Swaps in a minibinder against a ferritin-like protein

The target is a ferritin-like protein from Mycoplasmatota.

Target sequence: MHSNVRKLLNNQYNSEMAAATMMFEYSARIDEYGMDHFSALLYDWAKEKLEHAQKLEWYLRLNEQWIRTNELATPKLVDSTEPLGILEAVSEYQRATAVAFDEIAEVALINKDFGTYNFVGFFIENQLYQKKKCADLINTFKMSEDLLIIDEKIKQIKEEHLANITKSHK

Starting binder: DDDDDDDAAMEEMLALAKENDGAGLTAAYRYLLDKARKSDDPDDRRQVARIQKAYLALQLAYRDPEGREFARRVFGRR

Predicted starting complex, target first:
């Protein structure tokens, strides 16, 4: 495995771990607003980030590479405590994650590391679904100012997304 | 001093994880994290990272059996 590919995979492992802490913390913050479905969704996304970190670690071990654990980034709570501000922060983190996986794919392809190029395809597709999920959720906030009405819409969207997409990826 | 309070809060996180109390676990985590962020201690980054790793390990170990093995491998006694 080329050293640049290994470095990017290891950095992404640490980024997925940091994302999990951020999303668990945001889930607890959202729970204070009584948005039980949005809170549960963020909790599930945090667990998914941990699963992605496990998959990255497994792949590195399969290639006889070892994780170099860095200090995780300090999770920064958004300056706003509003649920929309939290969702926008999560959406931006997911967008940055999609860019990072695109870079891994590019560097893998340049170095003819077709195994890694194929491997990251899973994450690239997953990030596309995450982008759509975030966009759909942000749109629910445009439709009402009542957080509990928004949360009921989030429940409906979550059920649609999880029934089809999550099962196909596991 | 504050180190005794930190140890008590870490033990509280462990107790809450064993009870499968995710909300309580996150509240204890936020307490420790906020305290570490406000500190002028030059070891602030180390304390934050230690708190984060403990929180993730406890979320995995007591909420997901497959996650328990991963947490032990990555965050366990080293």
């Amino acid at each position: 495995m080329h050293s640049n590919v290994r470095k990017l995979l290891n950095n992404q492992y640490n980024s997925e771990m940091a994302a999990a802490t951020m999303m668990f913390e945001y889930s607890a913050r959202i729970d204070e607003y009584g948005m039980d479905h949005f809170s549960a969704l963020l909790y599930d996304w945090a667990k998914e980030k941990l699963e992605h970190a496990q998959k990255l670690e497994w792949y590195l071990r399969l290639n006889e590479q070892w994780i170099r654990t860095n200090e995780l980034a300090t999770p920064k709570l958004v300056d706003s405590t509003e649920p929309l501000g939290i969702l926008e922060a999560v959406s931006e983190y997911q967008r940055a994650t999609a860019v990072a996986f695109d870079e891994i794919a590019e560097v893998a392809l340049i170095n003819k590391d077709f195994g890694t190029y194929n491997f990251v395809g899973f994450f690239i597709e997953n990030q596309l679904y995450q982008k759509k999920k975030c966009a759909d959720l942000i749109n629910t906030f445009k439709m009402s100012e009542d957080l509990l009405i928004i949360d009921e819409k989030i429940k409906q969207i979550k059920e649609e997304h999880l029934a089809n997409i999550t099962k196909s990826h596991k | 001093d504050d180190d005794d309070d930190d140890d008590a809060a870490m033990e509280e996180m462990l107790a809450l994880a064993k009870e499968n109390d995710g909300a309580g676990l996150t509240a204890a985590y936020r307490y420790l994290l906020d305290k570490a962020r406000k500190s002028d201690d030059p070891d602030d980054r180390r304390q934050v990272a230690r708190i984060q790793k403990a929180y993730l390990a406890l979320q995995l170990a007591y909420r997901d059996p497959e996650g328990r093995e991963f947490a032990r491998r990555v965050f366990g006694r080293r």

All the structures and binding effects described here are computed predictions, and none has been measured.

1. It would seem that Gln52Tyr + Leu56Gln leaves predicted affinity far lower. In the starting design, our current lead, both positions sit on the binder's third helix. Gln52 rests against the target's Thr21, Leu72 and Pro75, while Leu56 covers a largely nonpolar patch made of Met17, Ala20, Thr21, Phe24 and Leu50. The mutant cannot be placed reliably, so there are no new contacts to read. Burying an amide in that patch is probably costly, though the bulkier tyrosine may contribute.

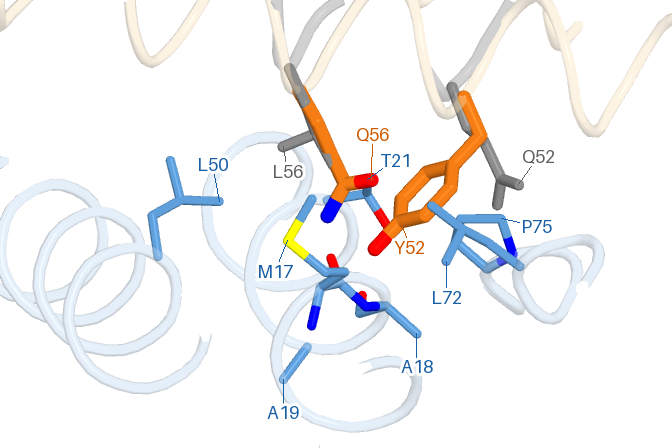
Gln52Tyr + Leu56Gln overlaid on the earlier pose near target Met17, Thr21, Leu50 and Leu72, with old side chains gray, new ones orange and target residues blue. Only one of the repeated predictions is pictured each time, with dashes for its possible hydrogen bonds; the text goes by what most predictions agree on, which may be fewer bonds.

2. Under Tyr55Trp + Phe75Val, the computed affinity falls a long way. In the lead, Tyr55 lies against target Phe24, and Phe75, on the fourth helix, meets target Met17. The mutant has no dependable binding mode. Both swaps stay hydrophobic, so I suspect shape: tryptophan may need more room than there is, and valine may not reach its partner.

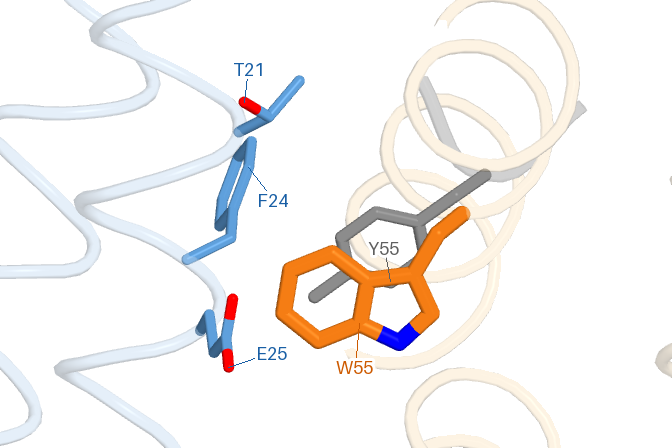
Tyr55Trp beside target Thr21, Phe24 and Glu25.

3. Per the model, Leu33Pro + Arg45Gln + Leu56His probably lowers affinity sharply. The binder's Leu33 only grazes target Glu25 and its Arg45 has no lasting partner, but Leu56 is central to the nonpolar patch. With the mutant's position unresolved, two explanations remain plausible. Histidine brings polar nitrogens into that patch, and proline removes a backbone hydrogen-bond donor from the second helix.

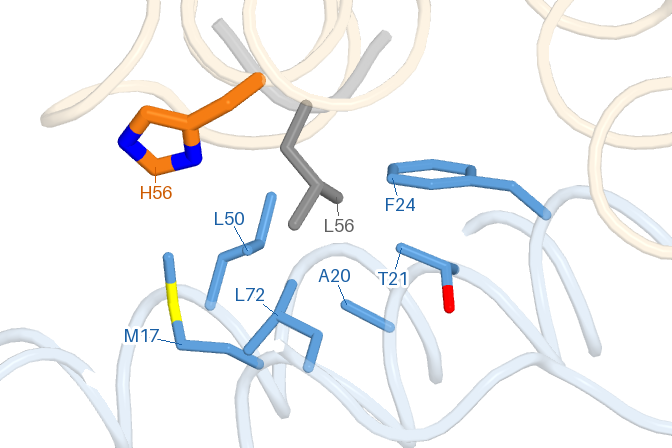
Leu56His overlaid on the earlier pose among target Met17, Ala20, Thr21, Phe24 and Leu50.

4. As for Ala23Arg + Leu56Met + Gln59Phe, this mutant is predicted to bind far more tightly, and it becomes the current lead. Gln59 touched only target Phe24, whereas Phe59 spans Phe24, Ala28 and Tyr43. Met56 keeps leucine's contacts with Ala20, Thr21, Phe24 and Leu50, giving up Met17. Arg23 just brushes target Glu32, where alanine had no partner.

The neighbors adjust too: binder Leu60 moves from target Leu50 to Tyr43, Phe75 picks up Leu50, and Val74 gains Gln54. A phenyl ring set against two target aromatics is an attractive explanation, but the swaps arrive together and none can claim the gain alone.

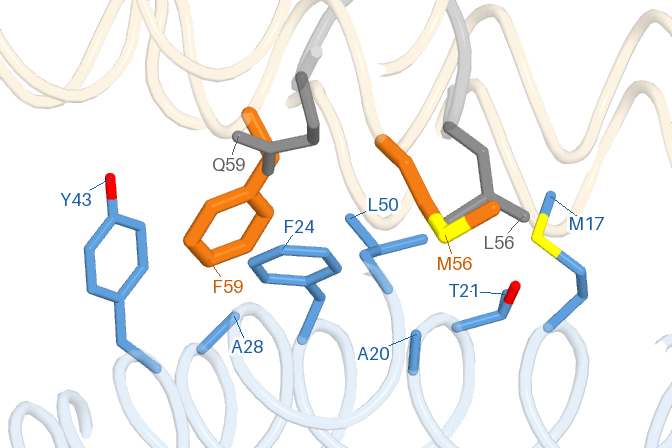
Leu56Met + Gln59Phe with target Ala20, Thr21, Phe24, Ala28, Tyr43 and Leu50.

5. The modeled complex suggests that Met56Asn + Glu66Leu greatly loosens binding relative to the current lead. Glu66 has no steady partner in that lead, while Met56 lies across target Ala20, Thr21, Phe24 and Leu50. No trustworthy arrangement emerges for the mutant. Asparagine is short and polar, and, as with glutamine and histidine, I would infer that it makes a poor cover for this surface.

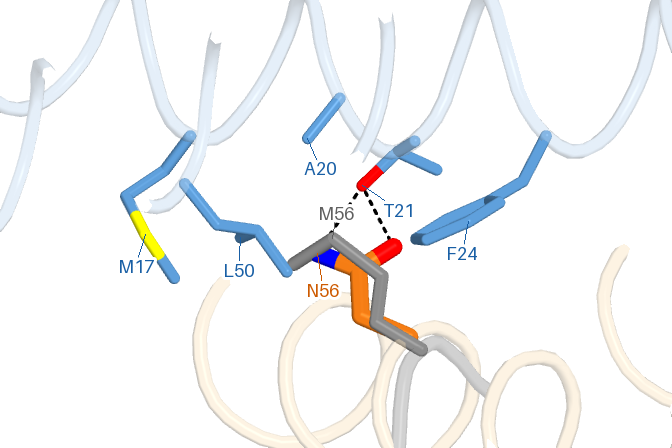
Met56Asn facing target Met17, Ala20, Thr21, Phe24 and Leu50.

6. Take Arg63Glu + Phe75Met next. It hurts predicted binding badly. In the lead, Arg63 leans on target Tyr43 and Phe75 on target Leu50; where the mutant would sit is unclear. Arginine offers an aromatic ring a long chain and a flat, positive tip, which glutamate cannot imitate. Methionine keeps position 75 greasy but lacks the ring's broad face. Either change could matter.

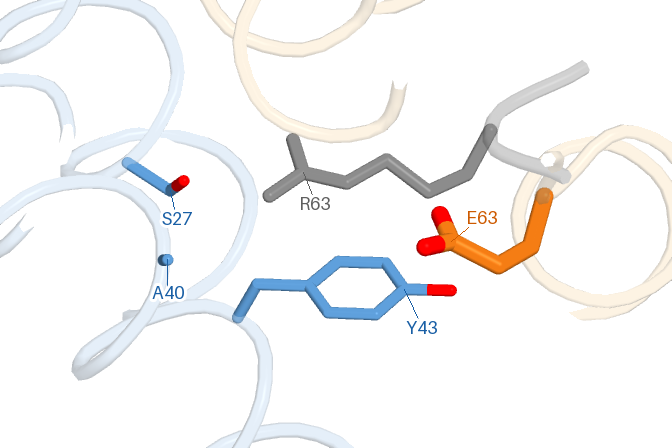
Arg63Glu overlaid on the earlier pose near target Ser27, Ala40 and Tyr43.

7. It would seem that Glu66Lys + Phe75His leaves modeled affinity much lower. The lead's Glu66 still has no regular partner, so the obvious thing at stake is Phe75's contact with target Leu50. The mutant's placement is too uncertain to check this. Histidine keeps a ring, but a smaller and more polar one, which probably suits leucine poorly. The charge reversal at 66 may carry its own cost.

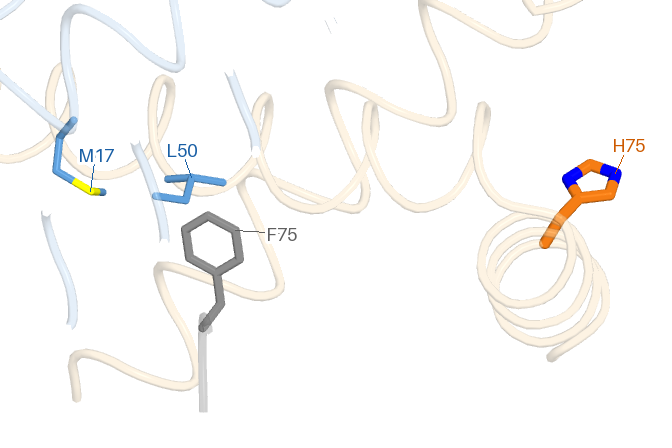
Phe75His overlaid on the earlier pose beside target Met17 and Leu50.

8. Under Ala9Ile + Phe70Met, predicted affinity moves upward, and this mutant takes over as the current lead. Position 9, on the first helix, stays clear of the target before and after. Met70 touches the same target residues that Phe70 did in the previous lead: Lys47, Leu50 and Glu51. Elsewhere, binder Arg37 trades its packing against target Thr74 for a salt bridge to Glu71, and Gln52 gains a hydrogen bond to the backbone of target Leu72.

The contacts at the swapped positions do not explain the gain. Flexible methionine might settle more easily among those long side chains, or isoleucine might firm up the binder's fold.

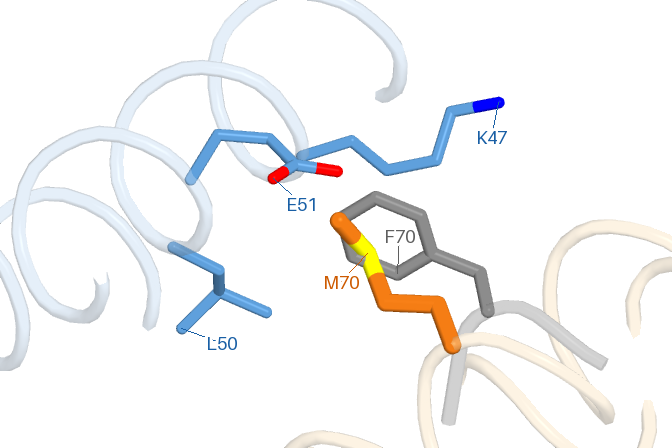
Phe70Met against target Lys47, Leu50 and Glu51.

9. Per the model, Tyr29Glu + Gly67Lys + Arg73Tyr probably cuts affinity severely. In the lead, Tyr29 rests on target Thr21, Gly67 skims Tyr43, and Arg73 forms a salt bridge with Glu51 and a hydrogen bond with Gln54. The mutant finds no convincing seat. Tyrosine cannot replace that charge pair, glutamate would bring an acid near target Glu25, and lysine adds bulk where there was no side chain, so all three are suspects.

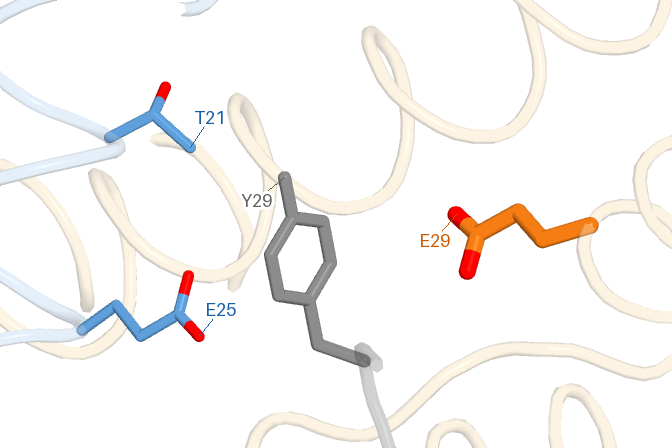
Tyr29Glu overlaid on the earlier pose near target Thr21 and Glu25.

10. Regarding Arg63Met + Arg73Tyr + Phe75Ile, the prediction is for far looser binding. This alters the lead's contacts from Arg63 to target Tyr43, from Arg73 to Glu51 and Gln54, and from Phe75 to Met17 and Leu50, and the resulting complex is ill defined. Isoleucine joins valine, methionine and histidine as a replacement for Phe75 seen only in much poorer mutants. That hints at a need for a large nonpolar ring, although both arginines are lost here as well.

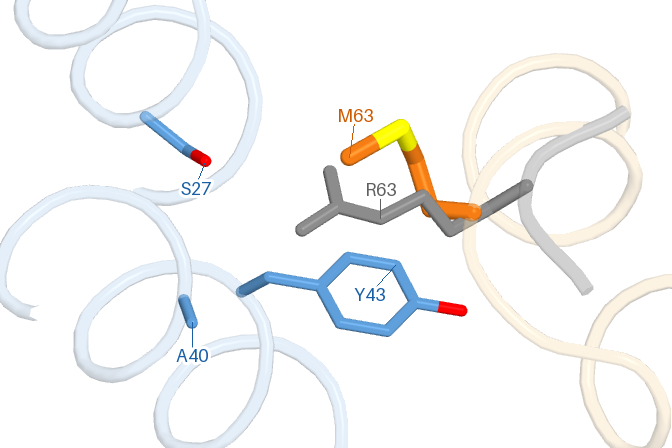
Arg63Met overlaid on the earlier pose near target Ser27, Ala40 and Tyr43.

11. The modeled complex suggests that Met70Asn + Val74Ala loosens binding drastically. On the lead's fourth helix, Met70 lies over target Lys47, Leu50 and Glu51, and Val74 touches Gln54. The mutant's orientation is left unsettled. Both swaps shorten a side chain and remove nonpolar surface. Since phenylalanine and methionine both fit at 70, I read that site as favoring a sizeable hydrophobic group despite its charged neighbors.

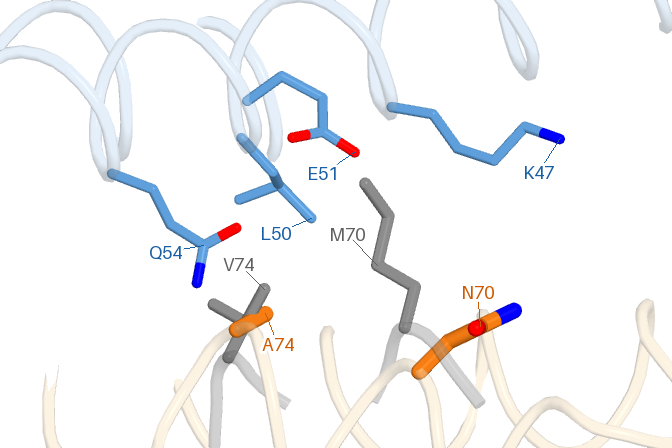
Met70Asn + Val74Ala with target Lys47, Leu50, Glu51 and Gln54.

12. Now consider Met56Phe + Phe59Tyr + Glu66Lys. It does heavy damage to predicted binding. In the current lead, Met56 and Phe59 share target Phe24, and Glu66 now forms a salt bridge with target Lys47. No reliable geometry comes out for the mutant, but lysine would turn that attraction into repulsion. A rigid ring at 56 may also crowd target Ala20 and Thr21, and the added hydroxyl at 59 may lack room or a partner.

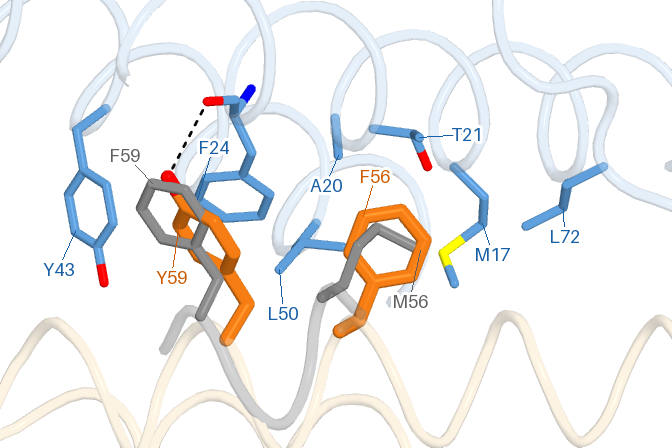
Met56Phe + Phe59Tyr among target Ala20, Thr21, Phe24, Tyr43 and Leu50.

13. It would seem that Arg37His + Met56Tyr + Phe59Trp leaves computed affinity far below the lead's. The lead's Arg37, on the second helix, pairs with target Glu71 and hydrogen-bonds to Thr74, and histidine is unlikely to reach as far. The other swaps enlarge adjacent side chains that both press on target Phe24. The mutant cannot be positioned with any certainty, so overfilling the center of the interface is only my best guess.

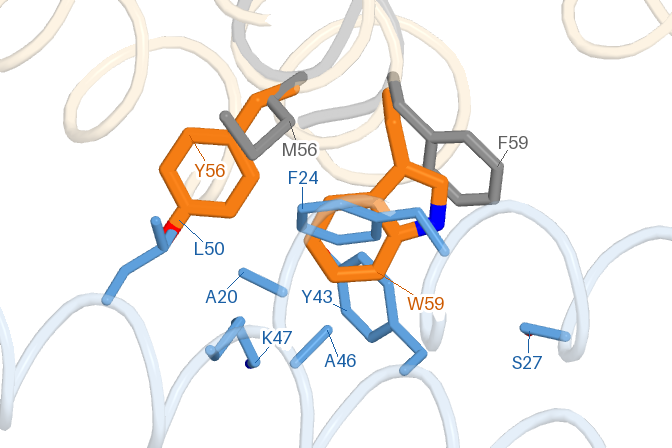
Met56Tyr + Phe59Trp overlaid on the earlier pose near target Ala20, Phe24, Tyr43 and Leu50.

14. Under Tyr29Trp + Arg30Met, predicted affinity drops steeply. In the lead, Tyr29 touches target Thr21, and Arg30 forms salt bridges with target Glu25 and Asp79, despite sitting close to the target's own Arg29. The mutant yields no credible complex. Methionine would relieve that like-charge approach but forfeit the bridges, plausibly a poor trade, and tryptophan may fit less well against Thr21.

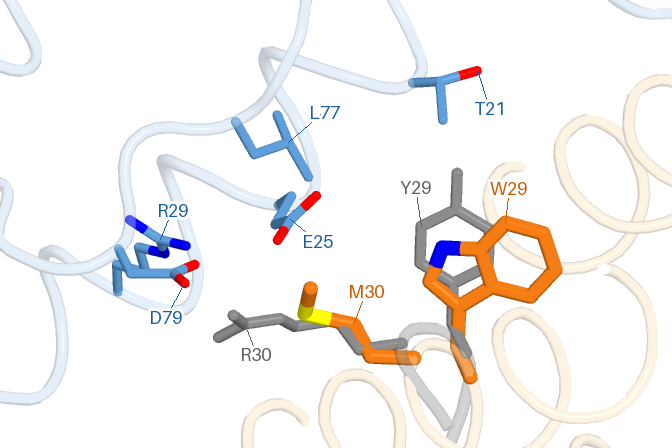
Tyr29Trp + Arg30Met overlaid on the earlier pose near target Thr21, Glu25, Arg29 and Asp79.

15. Per the model, Tyr29Arg + Arg63Leu + Arg73Tyr probably weakens binding a great deal. The lead's contacts at stake are Tyr29 with target Thr21, Arg63 with Tyr43, and Arg73 with Glu51 and Gln54, and nothing dependable shows what replaces them. Acidic, basic and larger aromatic residues at 29 have now all accompanied large predicted losses, as have glutamate, methionine and leucine at 63. Arg73Tyr recurs in several of those mutants, however, and could account for much of their loss.

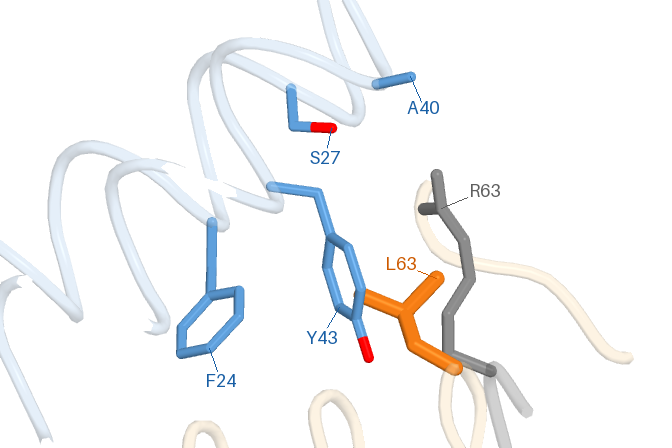
Arg63Leu overlaid on the earlier pose near target Phe24, Ser27, Ala40 and Tyr43.

16. As for Leu33Val + Arg37Glu, this mutant is expected to bind about as well as the current lead, which stays in place. Neither residue at 33 holds a contact with the target. Glu37 gives up arginine's links to target Glu71 and Thr74. Also gone are binder Arg23's contact with Glu32, Val48's with Glu71, and Gln52's hydrogen bond to the Leu72 backbone.

I infer that these peripheral contacts add little, perhaps because water competes well for exposed polar groups. That also makes Arg37 a less likely cause of the predicted gain in mutant 8 or the loss in mutant 13.

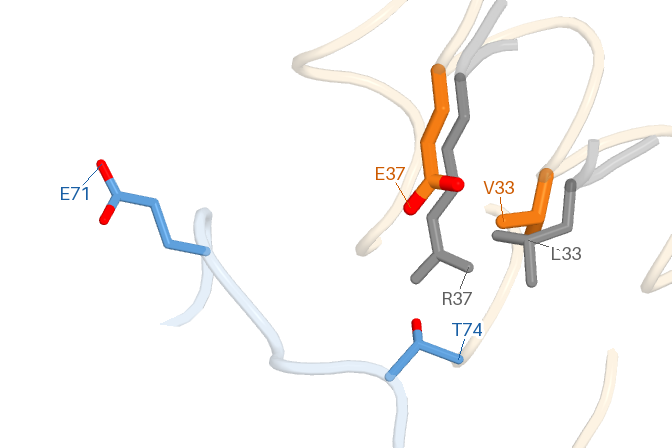
Leu33Val + Arg37Glu with target Glu71 and Thr74.

The best design overall is mutant 8, which carries Ala9Ile + Ala23Arg + Leu56Met + Gln59Phe + Phe70Met. It is predicted to bind far better than the starting design, with a confidently modeled interface.

Final binder: DDDDDDDAIMEEMLALAKENDGRGLTAAYRYLLDKARKSDDPDDRRQVARIQKAYMALFLAYRDPEGREMARRVFGRR

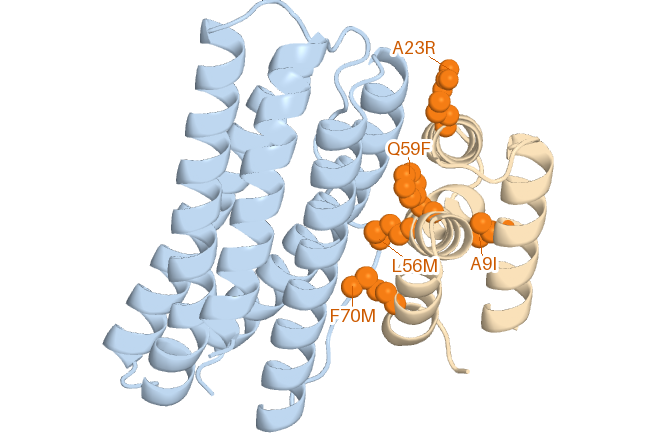
The whole final complex, with the target pale blue, the binder pale orange and side chains that differ from the start as orange spheres.

The predictions favor a closely fitted hydrophobic center over the target's Met17, Ala20, Thr21, Phe24, Tyr43 and Leu50. On the binder, that means methionine or leucine at 56 and phenylalanine at 59, supported by Tyr29, Tyr55 and Leu60. The fourth helix extends it with methionine at 70, valine at 74 and phenylalanine at 75. Around this center, the favored designs keep Arg63 against target Tyr43 and match the target's charges: Arg30 to Glu25 and Asp79, Glu66 to Lys47, and Arg73 to Glu51. The binder's contacts with the target loop around Glu71 look more dispensable.

The predictions argue against polar or aromatic residues at 56, larger rings at 29, 55 and 59, smaller or polar side chains at 70 and 75, and loss of those matched charges. Every mutant combines swaps, so these preferences are inferences, best supported at 56 and 75, where several different replacements point the same way.